# Substitutions in a minibinder against an ArsR family regulator

The target is an ArsR family transcriptional regulator from a Candidatus Lokiarchaeota archaeon.

Target sequence: MDNLENITASFLKLLSDPLRLSIIGYLKDNPSSISQIQEDFNLSQSYVSHQLKKLVTAGLIEYVREGKNKIAHIKNENIHKLIGIIKSYVIHLEKQKIQNIANLEKQESIEDFGNFF

Starting binder sequence: SSPLVRIAREIARDEEFGEKFFELFQEVAEGLGDPELARDIEAFFNGELDDDEARRVLERMVRALIRFLQ

This is the structural model for those sequences.
């Protein structure tokens, strides 16, 4: 049975790999052949091909033939908008950690006076 | 109510992320040509739905987003 939690988790697993996220970002302004991705990431052909196959199977990228080469393209650029929102939220969480540390420093000063109970 | 639905409603009310997600889901509904979904998205983000309605709409939103991206 497909419920909301299972659908959400399955999609997020697709995005949960640092290399797949990097490839998606790389392709935003740089549609590329497998060979170009191998070179720019300094990775083996088999490893790059494996990760690209996962993205193609998921329907997030497609190959378009340009002369002798197959060029990887993002199918729908709104994937970048989604990832951008997620990145902004991660940054928001880090900013809250910094504010919480500052709040704890204020509480420590107050607690010094409280020790005279 | 479902913890996921409750979290999604909290995000929808967030001043910054609520607007960002609302705009994304508006593009999804427009891209799929689904004006009923667009109205339901608006109701979700305006806090107009009870728990059962919110779960059904959220599930439709997630399915639509995934389909739209593929």
């Amino acid at each position: 049975m497909d419920n909301l939690e299972n659908i959400t988790a399955s999609f997020l697993k697709l995005l949960s790999d640092p290399l797949r996220l990097s490839i998606i970002g790389y392709l935003k302004d740089n549609p590329s052949s497998i060979s170009q991705i191998q070179e720019d990431f300094n990775l083996s052909q088999s490893y790059v091909s494996h990760q690209l196959k996962k993205l193609v199977t998921a329907g997030l990228i497609e190959y378009v033939r340009e002369g002798k080469n197959k060029i990887a393209h993002i199918k729908n650029e709104n994937i970048h908008k989604l990832i951008g929102i997620i990145k902004s939220y991660v940054i928001h969480l880090e900013k809250q950690k910094i504010q919480n540390i500052a709040n704890l420093e204020k509480q420590e000063s107050i607690e010094d006076f409280g020790n005279f109970f | 109510s479902s913890p996921l639905v409750r979290i999604a409603r909290e995000i929808a009310r967030d001043e910054e992320f609520g607007e960002k997600f609302f705009e994304l889901f508006q593009e999804v509904a427009e891209g799929l040509g689904d004006p009923e979904l667009a109205r339901d998205i608006e109701a979700f983000f305006n806090g107009e739905l009870d728990d059962d309605e919110a779960r059904r709409v959220l599930e439709r939103m997630v399915r639509a987003l995934i389909r739209f991206l593929q």

All structures and changes in binding described here come from prediction, not measurement.

## Design 1: F17L/L69I

F17L/L69I is strongly disfavored by the calculation. In the parent sequence, binder F17 on helix 2 lies against target S88, Y89 and H92, while L69 on helix 4 meets target F11, N78 and I79. Both replacements stay hydrophobic but change shape. The variant cannot be placed reliably, so neither substitution can be singled out.

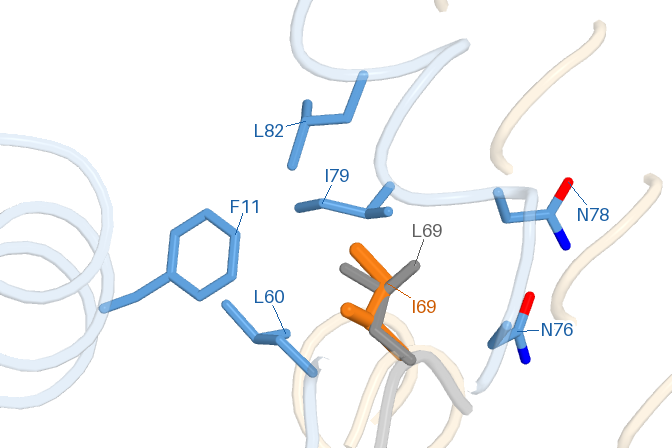
L69I near target F11, N78 and I79, with the old side chain gray, the new one orange and the target blue. Throughout, dashed lines are the polar contacts of just the one model drawn; the description keeps to bonds found in a majority of the models.

## Design 2: L24Q/E27D/R63N

With L24Q/E27D/R63N, predicted affinity falls. On helix 2, Q24 hydrogen-bonds to target N78 and still reaches L82, but gives up the leucine's contacts with K81 and I85. The shorter D27 keeps the salt bridge to target K81 without the accompanying packing. On helix 4, N63 loses the arginine's hydrogen bond to the target D2 backbone and only grazes I7. Reduced nonpolar contact is a plausible cost.

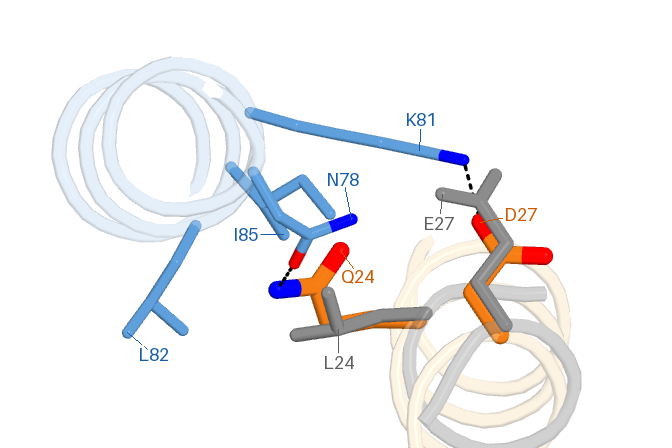
L24Q and E27D beside target N78, K81, L82 and I85.

## Design 3: L4V/F17E/L69M

L4V/F17E/L69M is computed to be highly unfavorable, and no dependable complex emerges. Valine shortens the helix 1 side chain that rests against target L4 and E5, glutamate puts a charge where a ring met target Y89, and methionine adds flexibility beside target F11. Any of these could contribute.

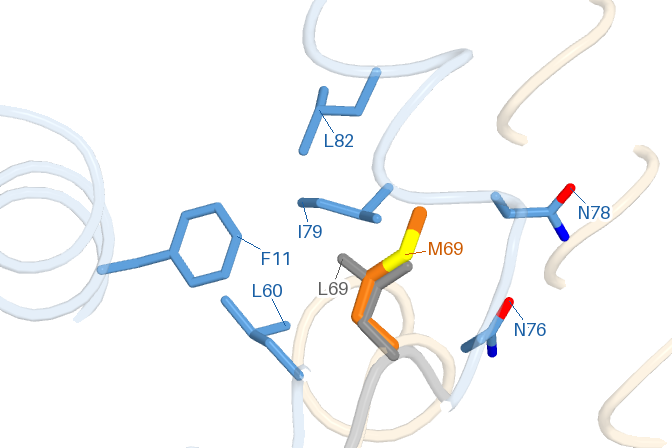
L69M among target F11, N78, I79 and L82.

## Design 4: L4M/E59D/L69A

Predicted affinity drops for L4M/E59D/L69A. Binder M4 keeps the leucine's contacts and adds target T8, while position 59 on helix 4 is marginal with either acid. A69 retains target I79 but no longer reaches F11 or N78, which probably leaves that patch underfilled. Binder S2, K20 and L24 also lose contacts.

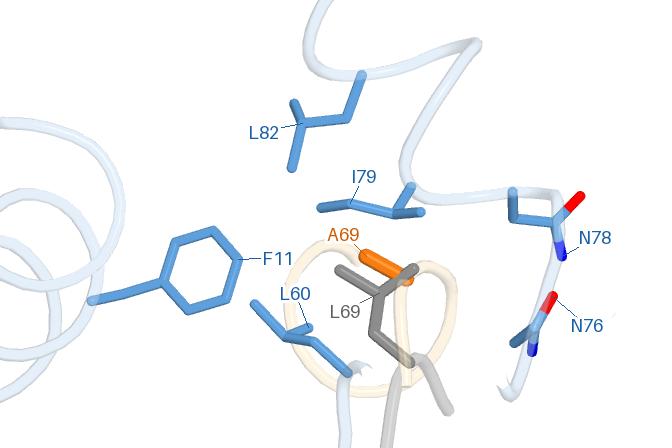
L69A with target F11, N78 and I79.

## Design 5: F17L/R55H/L58D

The calculation disfavors F17L/R55H/L58D. Binder L17 still meets target S88 and H92 but not Y89. On helix 4, H55 loses the arginine's salt bridge to target E5, and D58 abandons target L4, a hydrophobic partner poorly suited to a carboxylate. Binder S2 and L4 let go as well, suggesting a loosened hold on the target's N-terminal helix.

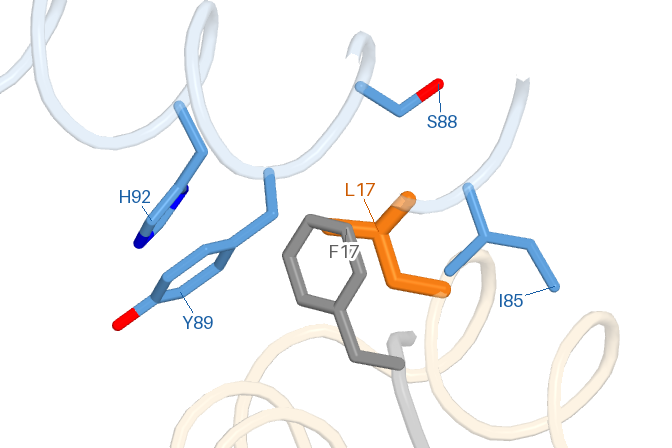
F17L facing target S88, Y89 and H92.

## Design 6: L4T/L65W/L69V

For L4T/L65W/L69V, predicted affinity falls sharply. The leucines at binder positions 4 and 69 become shorter, β-branched residues, while L65 on helix 4, which only brushes target L82, becomes a bulky tryptophan. Lost packing and crowding are both possible, but the binding mode is too uncertain to tell.

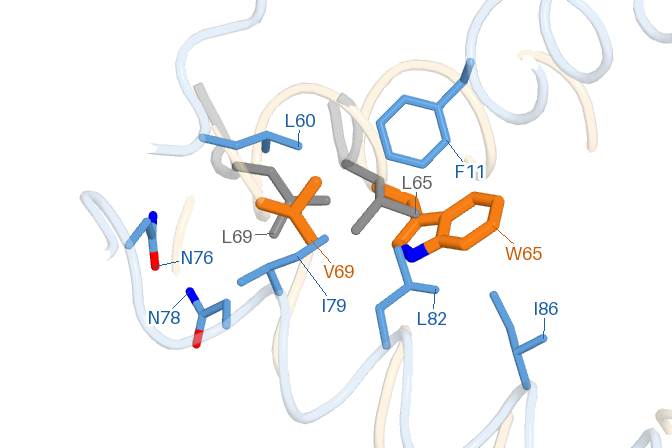
L69V and L65W near target F11, I79 and L82.

## Design 7: S2H/F21M/R63N

S2H/F21M/R63N is computed to be unfavorable. In the binder's N-terminal loop, H2 touches target E5 without the serine's hydrogen bond. M21 on helix 2 preserves the phenylalanine's contact with target I85. N63 stays against target I7 but again fails to bond to the D2 backbone. The missing hydrogen bonds offer the simplest explanation.

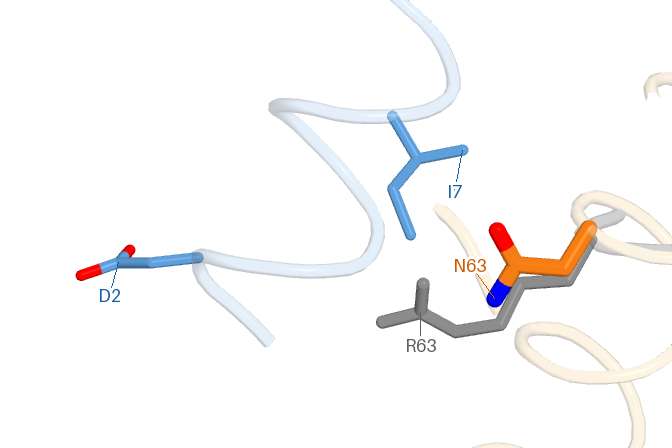
R63N beside target D2 and I7.

## Design 8: K20F/R63V

The calculation strongly disfavors K20F/R63V and finds no convincing arrangement for the complex. Binder K20 on helix 2 ordinarily lies against target I85, and phenylalanine replaces its flexible, charged chain with a rigid ring. Valine at 63 has no side-chain donor for the target D2 backbone. Their separate effects are unresolved.

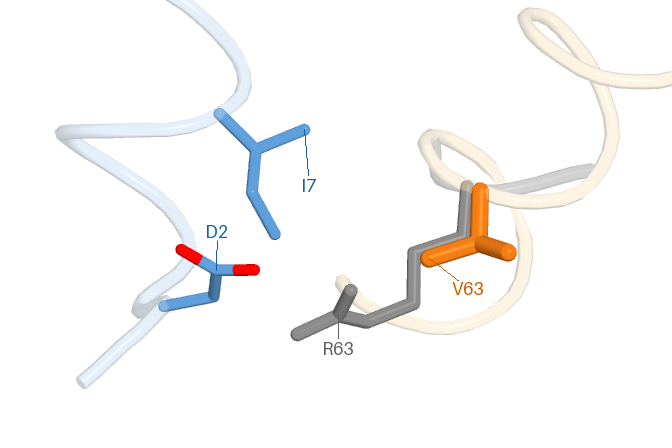
R63V near target D2 and I7, with the variant superimposed on the parent's pose.

## Design 9: F21L/R55Y

With F21L/R55Y, predicted affinity rises. Binder L21 maintains the contact with target I85. Y55 trades the salt bridge to target E5 for a hydrogen bond and also leans against target L4. Tyrosine plausibly suits this spot because its ring and hydroxyl can serve adjacent nonpolar and acidic residues. Binder I11 also gains contact with target Y89, and E59 with target L4. The gain belongs to the pair, and both substitutions enter the parent sequence.

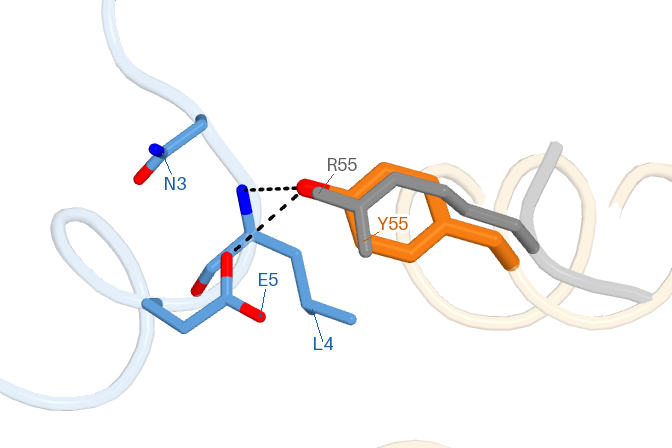
R55Y alongside target N3, L4 and E5.

## Design 10: Y55N/L65Y/F68Q

Y55N/L65Y/F68Q lowers predicted affinity relative to the new parent sequence. Binder Y65 keeps target L82 and hydrogen-bonds to N78. Near the end of helix 4, Q68 retains position 68's backbone bond to target N76 and its contact with N78, and adds a side-chain bond to N76. N55, however, loses target E5 and scarcely reaches L4. Added hydrogen bonds may not repay the burial of polar groups and the loss of rings at 55 and 68.

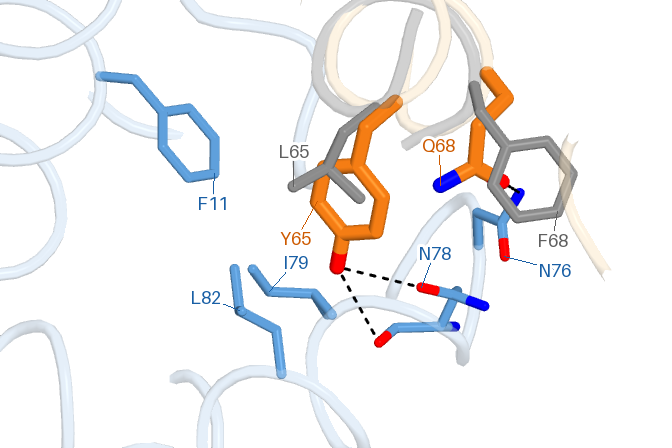
L65Y and F68Q near target N76, N78 and L82.

## Design 11: L4S/L21M/V62E

Predicted affinity drops steeply with L4S/L21M/V62E, and the binder's placement becomes uncertain. In the parent sequence, binder L4 and V62 both contact target L4. Serine and glutamate would make that hydrophobic cluster polar, which seems a likelier problem than the conservative methionine facing target I85.

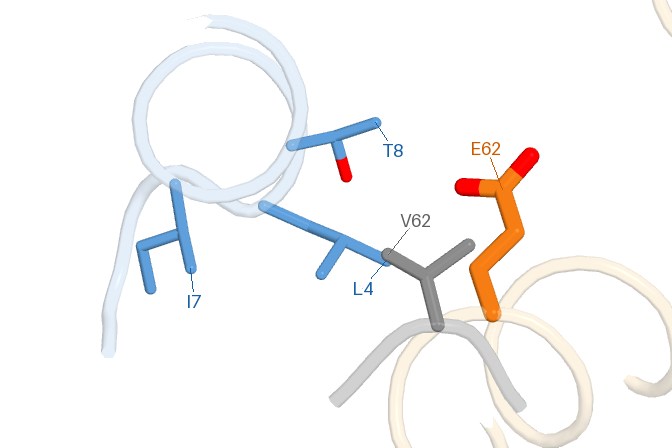
V62E near target L4, I7 and T8.

## Design 12: R63H/L69I/Q70M

R63H/L69I/Q70M is computed to be very unfavorable. Binder H63 touches target M1 and I7 but loses the D2 backbone bond, and I69 keeps target N78 and I79 while losing F11. The terminal M70 nestles against target F11, L14, A58 and L60 and keeps its backbone bond to K75, but forfeits the glutamine's bond to the A58 backbone. The new hydrophobic contact apparently fails to compensate, though the contacts hardly explain so large a fall.

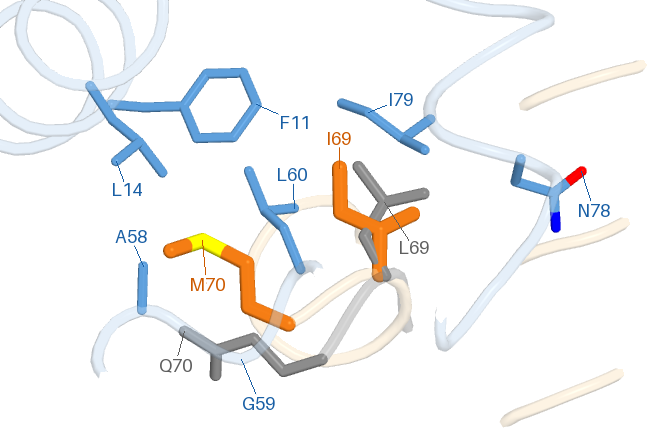
L69I and Q70M with target F11, L14, A58, L60 and I79.

## Design 13: L4R/I11M

The calculation weighs heavily against L4R/I11M. Both helix 1 positions disengage, 4 from target L4, E5 and T8, and 11 from target Y89. Binder Y55 and L58 also lose target L4, and S2 loses E5. Arginine might seem a good partner for target E5, yet no salt bridge forms; its charge may instead disrupt the hydrophobic cluster.

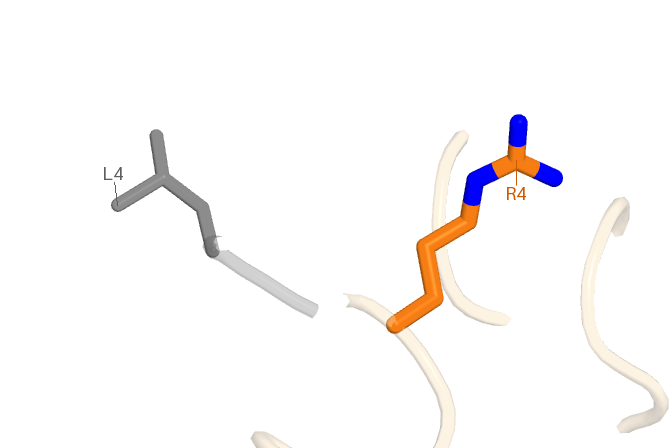
L4R with the old binder superimposed on the new pose, and no target residue close enough to draw.

## Design 14: I11M/L21P

I11M/L21P leaves predicted affinity essentially unchanged and is not carried forward. Binder M11 holds target Y89 here, which points to L4R as the likelier cause of the preceding loss. P21 nearly loses target I85, but binder F17 picks it up while releasing H92, which now bonds to binder D14. This rearrangement may offset the change, although proline normally strains a helix.

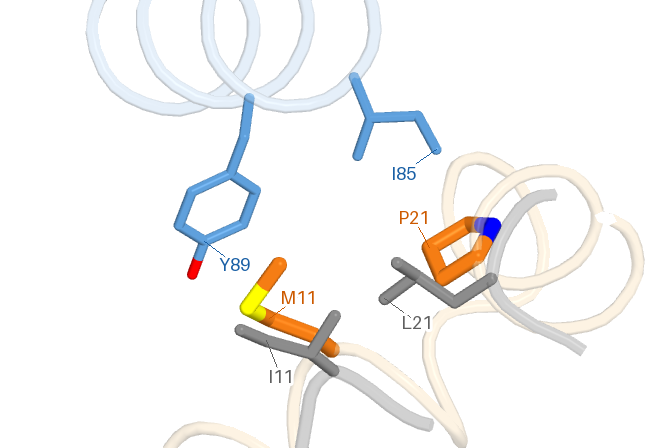
I11M and L21P beside target I85 and Y89.

## Design 15: L4A/Y55R/Q70T

L4A/Y55R/Q70T is disfavored by the calculation. Binder A4 and R55 make no lasting contact with the target, so restoring the arginine does not restore its original salt bridge to target E5. That interaction may depend on support from the surrounding packing. T70 touches target F11 but loses the hydrogen bonds to A58 and K75.

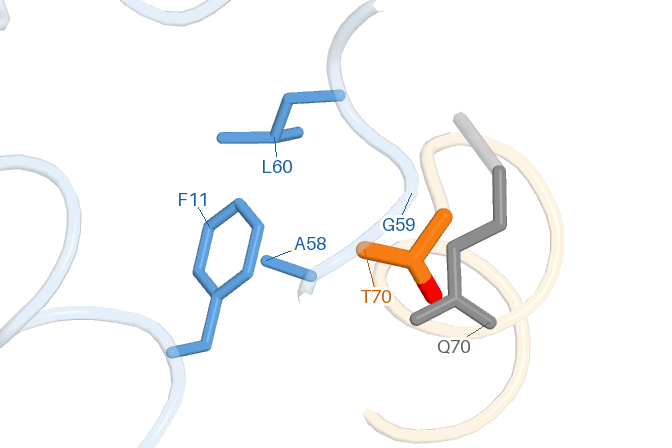
Q70T near target F11, A58 and L60.

## Design 16: L69A/Q70S

Predicted affinity falls with L69A/Q70S. Binder A69 contacts target I79 and L82 but leaves F11 and N78. S70 makes a backbone bond to target N76 in place of the bonds to A58 and K75. Helix 2 also loses packing against target K81 and I85, suggesting that trimming the C-terminus shifts the binder more broadly.

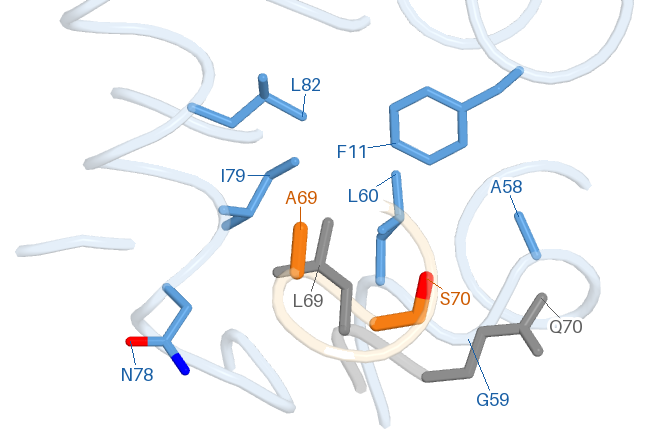
L69A and Q70S with target F11, A58, N78 and I79.

## Design 17: I7L/D14H/G31S

I7L/D14H/G31S is computed to be favorable. In the loop after helix 1, binder H14 settles against target H92, which the aspartate only skimmed, presumably because a ring offers more surface. Binder E27 gains a hydrogen bond to target N78. Positions 7 and 31, on helices 1 and 2, stay clear of the target but could influence the binder's fold. Credit cannot be divided, and all three substitutions join the parent sequence.

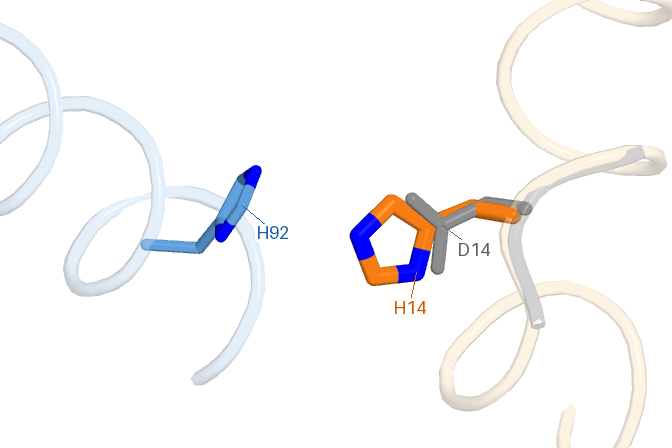
D14H next to target H92.

## Design 18: F17A/V28A

F17A/V28A is computed to be roughly neutral, and the parent sequence stays. Binder A17 keeps target Y89 but loses S88 and H92, while position 28 on helix 2 remains off the interface. Binder H14 now touches Y89 and bonds to H92, and E10 bonds to Y89, although contacts near target N76, N78 and L82 are lost. In this background, neighbors seem able to cover for the phenylalanine.

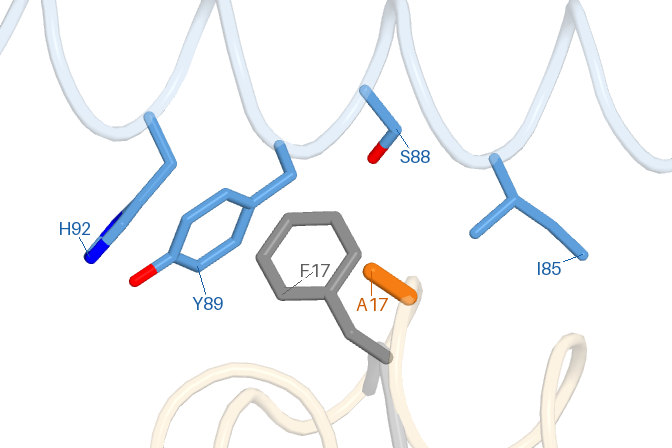
F17A facing target S88, Y89 and H92.

## Design 19: E19P/F22R/D50S

Predicted affinity holds about steady with E19P/F22R/D50S. Binder positions 19 and 22 on helix 2 and 50 in a loop have no persistent target contact before or after, consistent with the small effect. This says little about the stability of the free binder, and the substitutions are not retained.

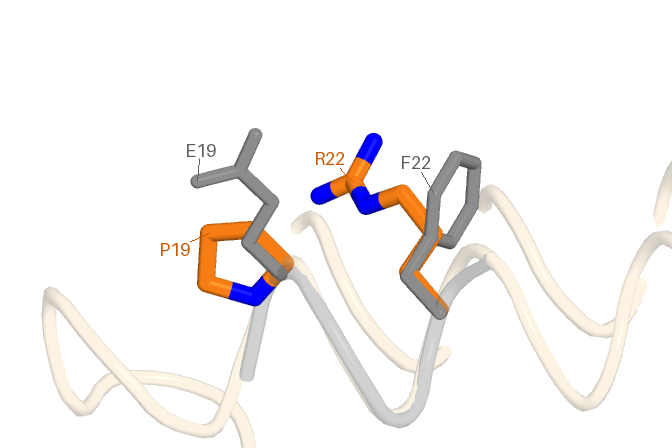
E19P and F22R, with no target residue near enough to be shown.

## What the predictions favor

The best overall is design 17, which carries I7L/D14H/F21L/G31S/R55Y. Its predicted affinity is far above that of the starting binder, and its interface is modelled with confidence.

Final binder sequence: SSPLVRLAREIARHEEFGEKLFELFQEVAESLGDPELARDIEAFFNGELDDDEAYRVLERMVRALIRFLQ

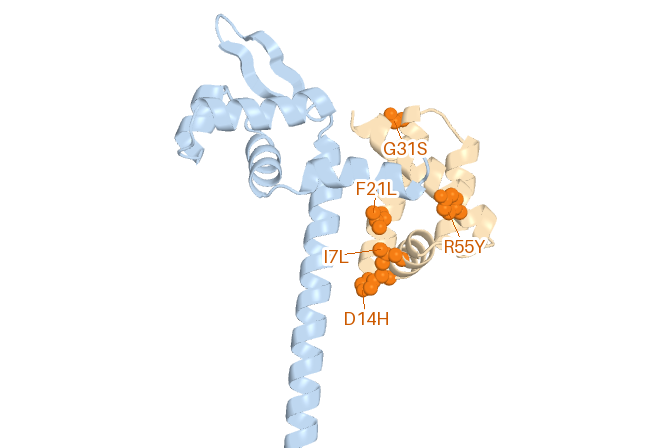
The final complex, with the target pale blue, the binder pale orange and side chains that differ from the start as orange spheres.

Because substitutions came in groups, individual preferences are inferences. Around target L4, the predictions favor a hydrophobic cluster of binder L4, L58 and V62, with Y55 covering the leucine and bonding to target E5. Binder S2 also bonds to E5, and the long R63 reaches the target D2 backbone. Every design altering binder L4 or R63 is disfavored.

At the binder's C-terminus, the predictions favor leucine at 69 against target F11, N78 and I79, flanked by I66 and F68, and glutamine at 70 to bond to the target A58 backbone. No design replacing L69 or Q70 matches its parent, even with similar hydrophobic residues at 69.

Along the target helix from N78 to H92, the favored arrangement has leucine at binder position 24 against L82, glutamate at 27 paired with K81, and histidine at 14 against H92. Binder positions 11, 17 and 21 supply nonpolar contact but tolerate some change.

The predictions argue against placing charged or small polar residues in the cluster around target L4, shortening the side chains at 63, 69 and 70, and giving up close nonpolar packing merely to add hydrogen bonds.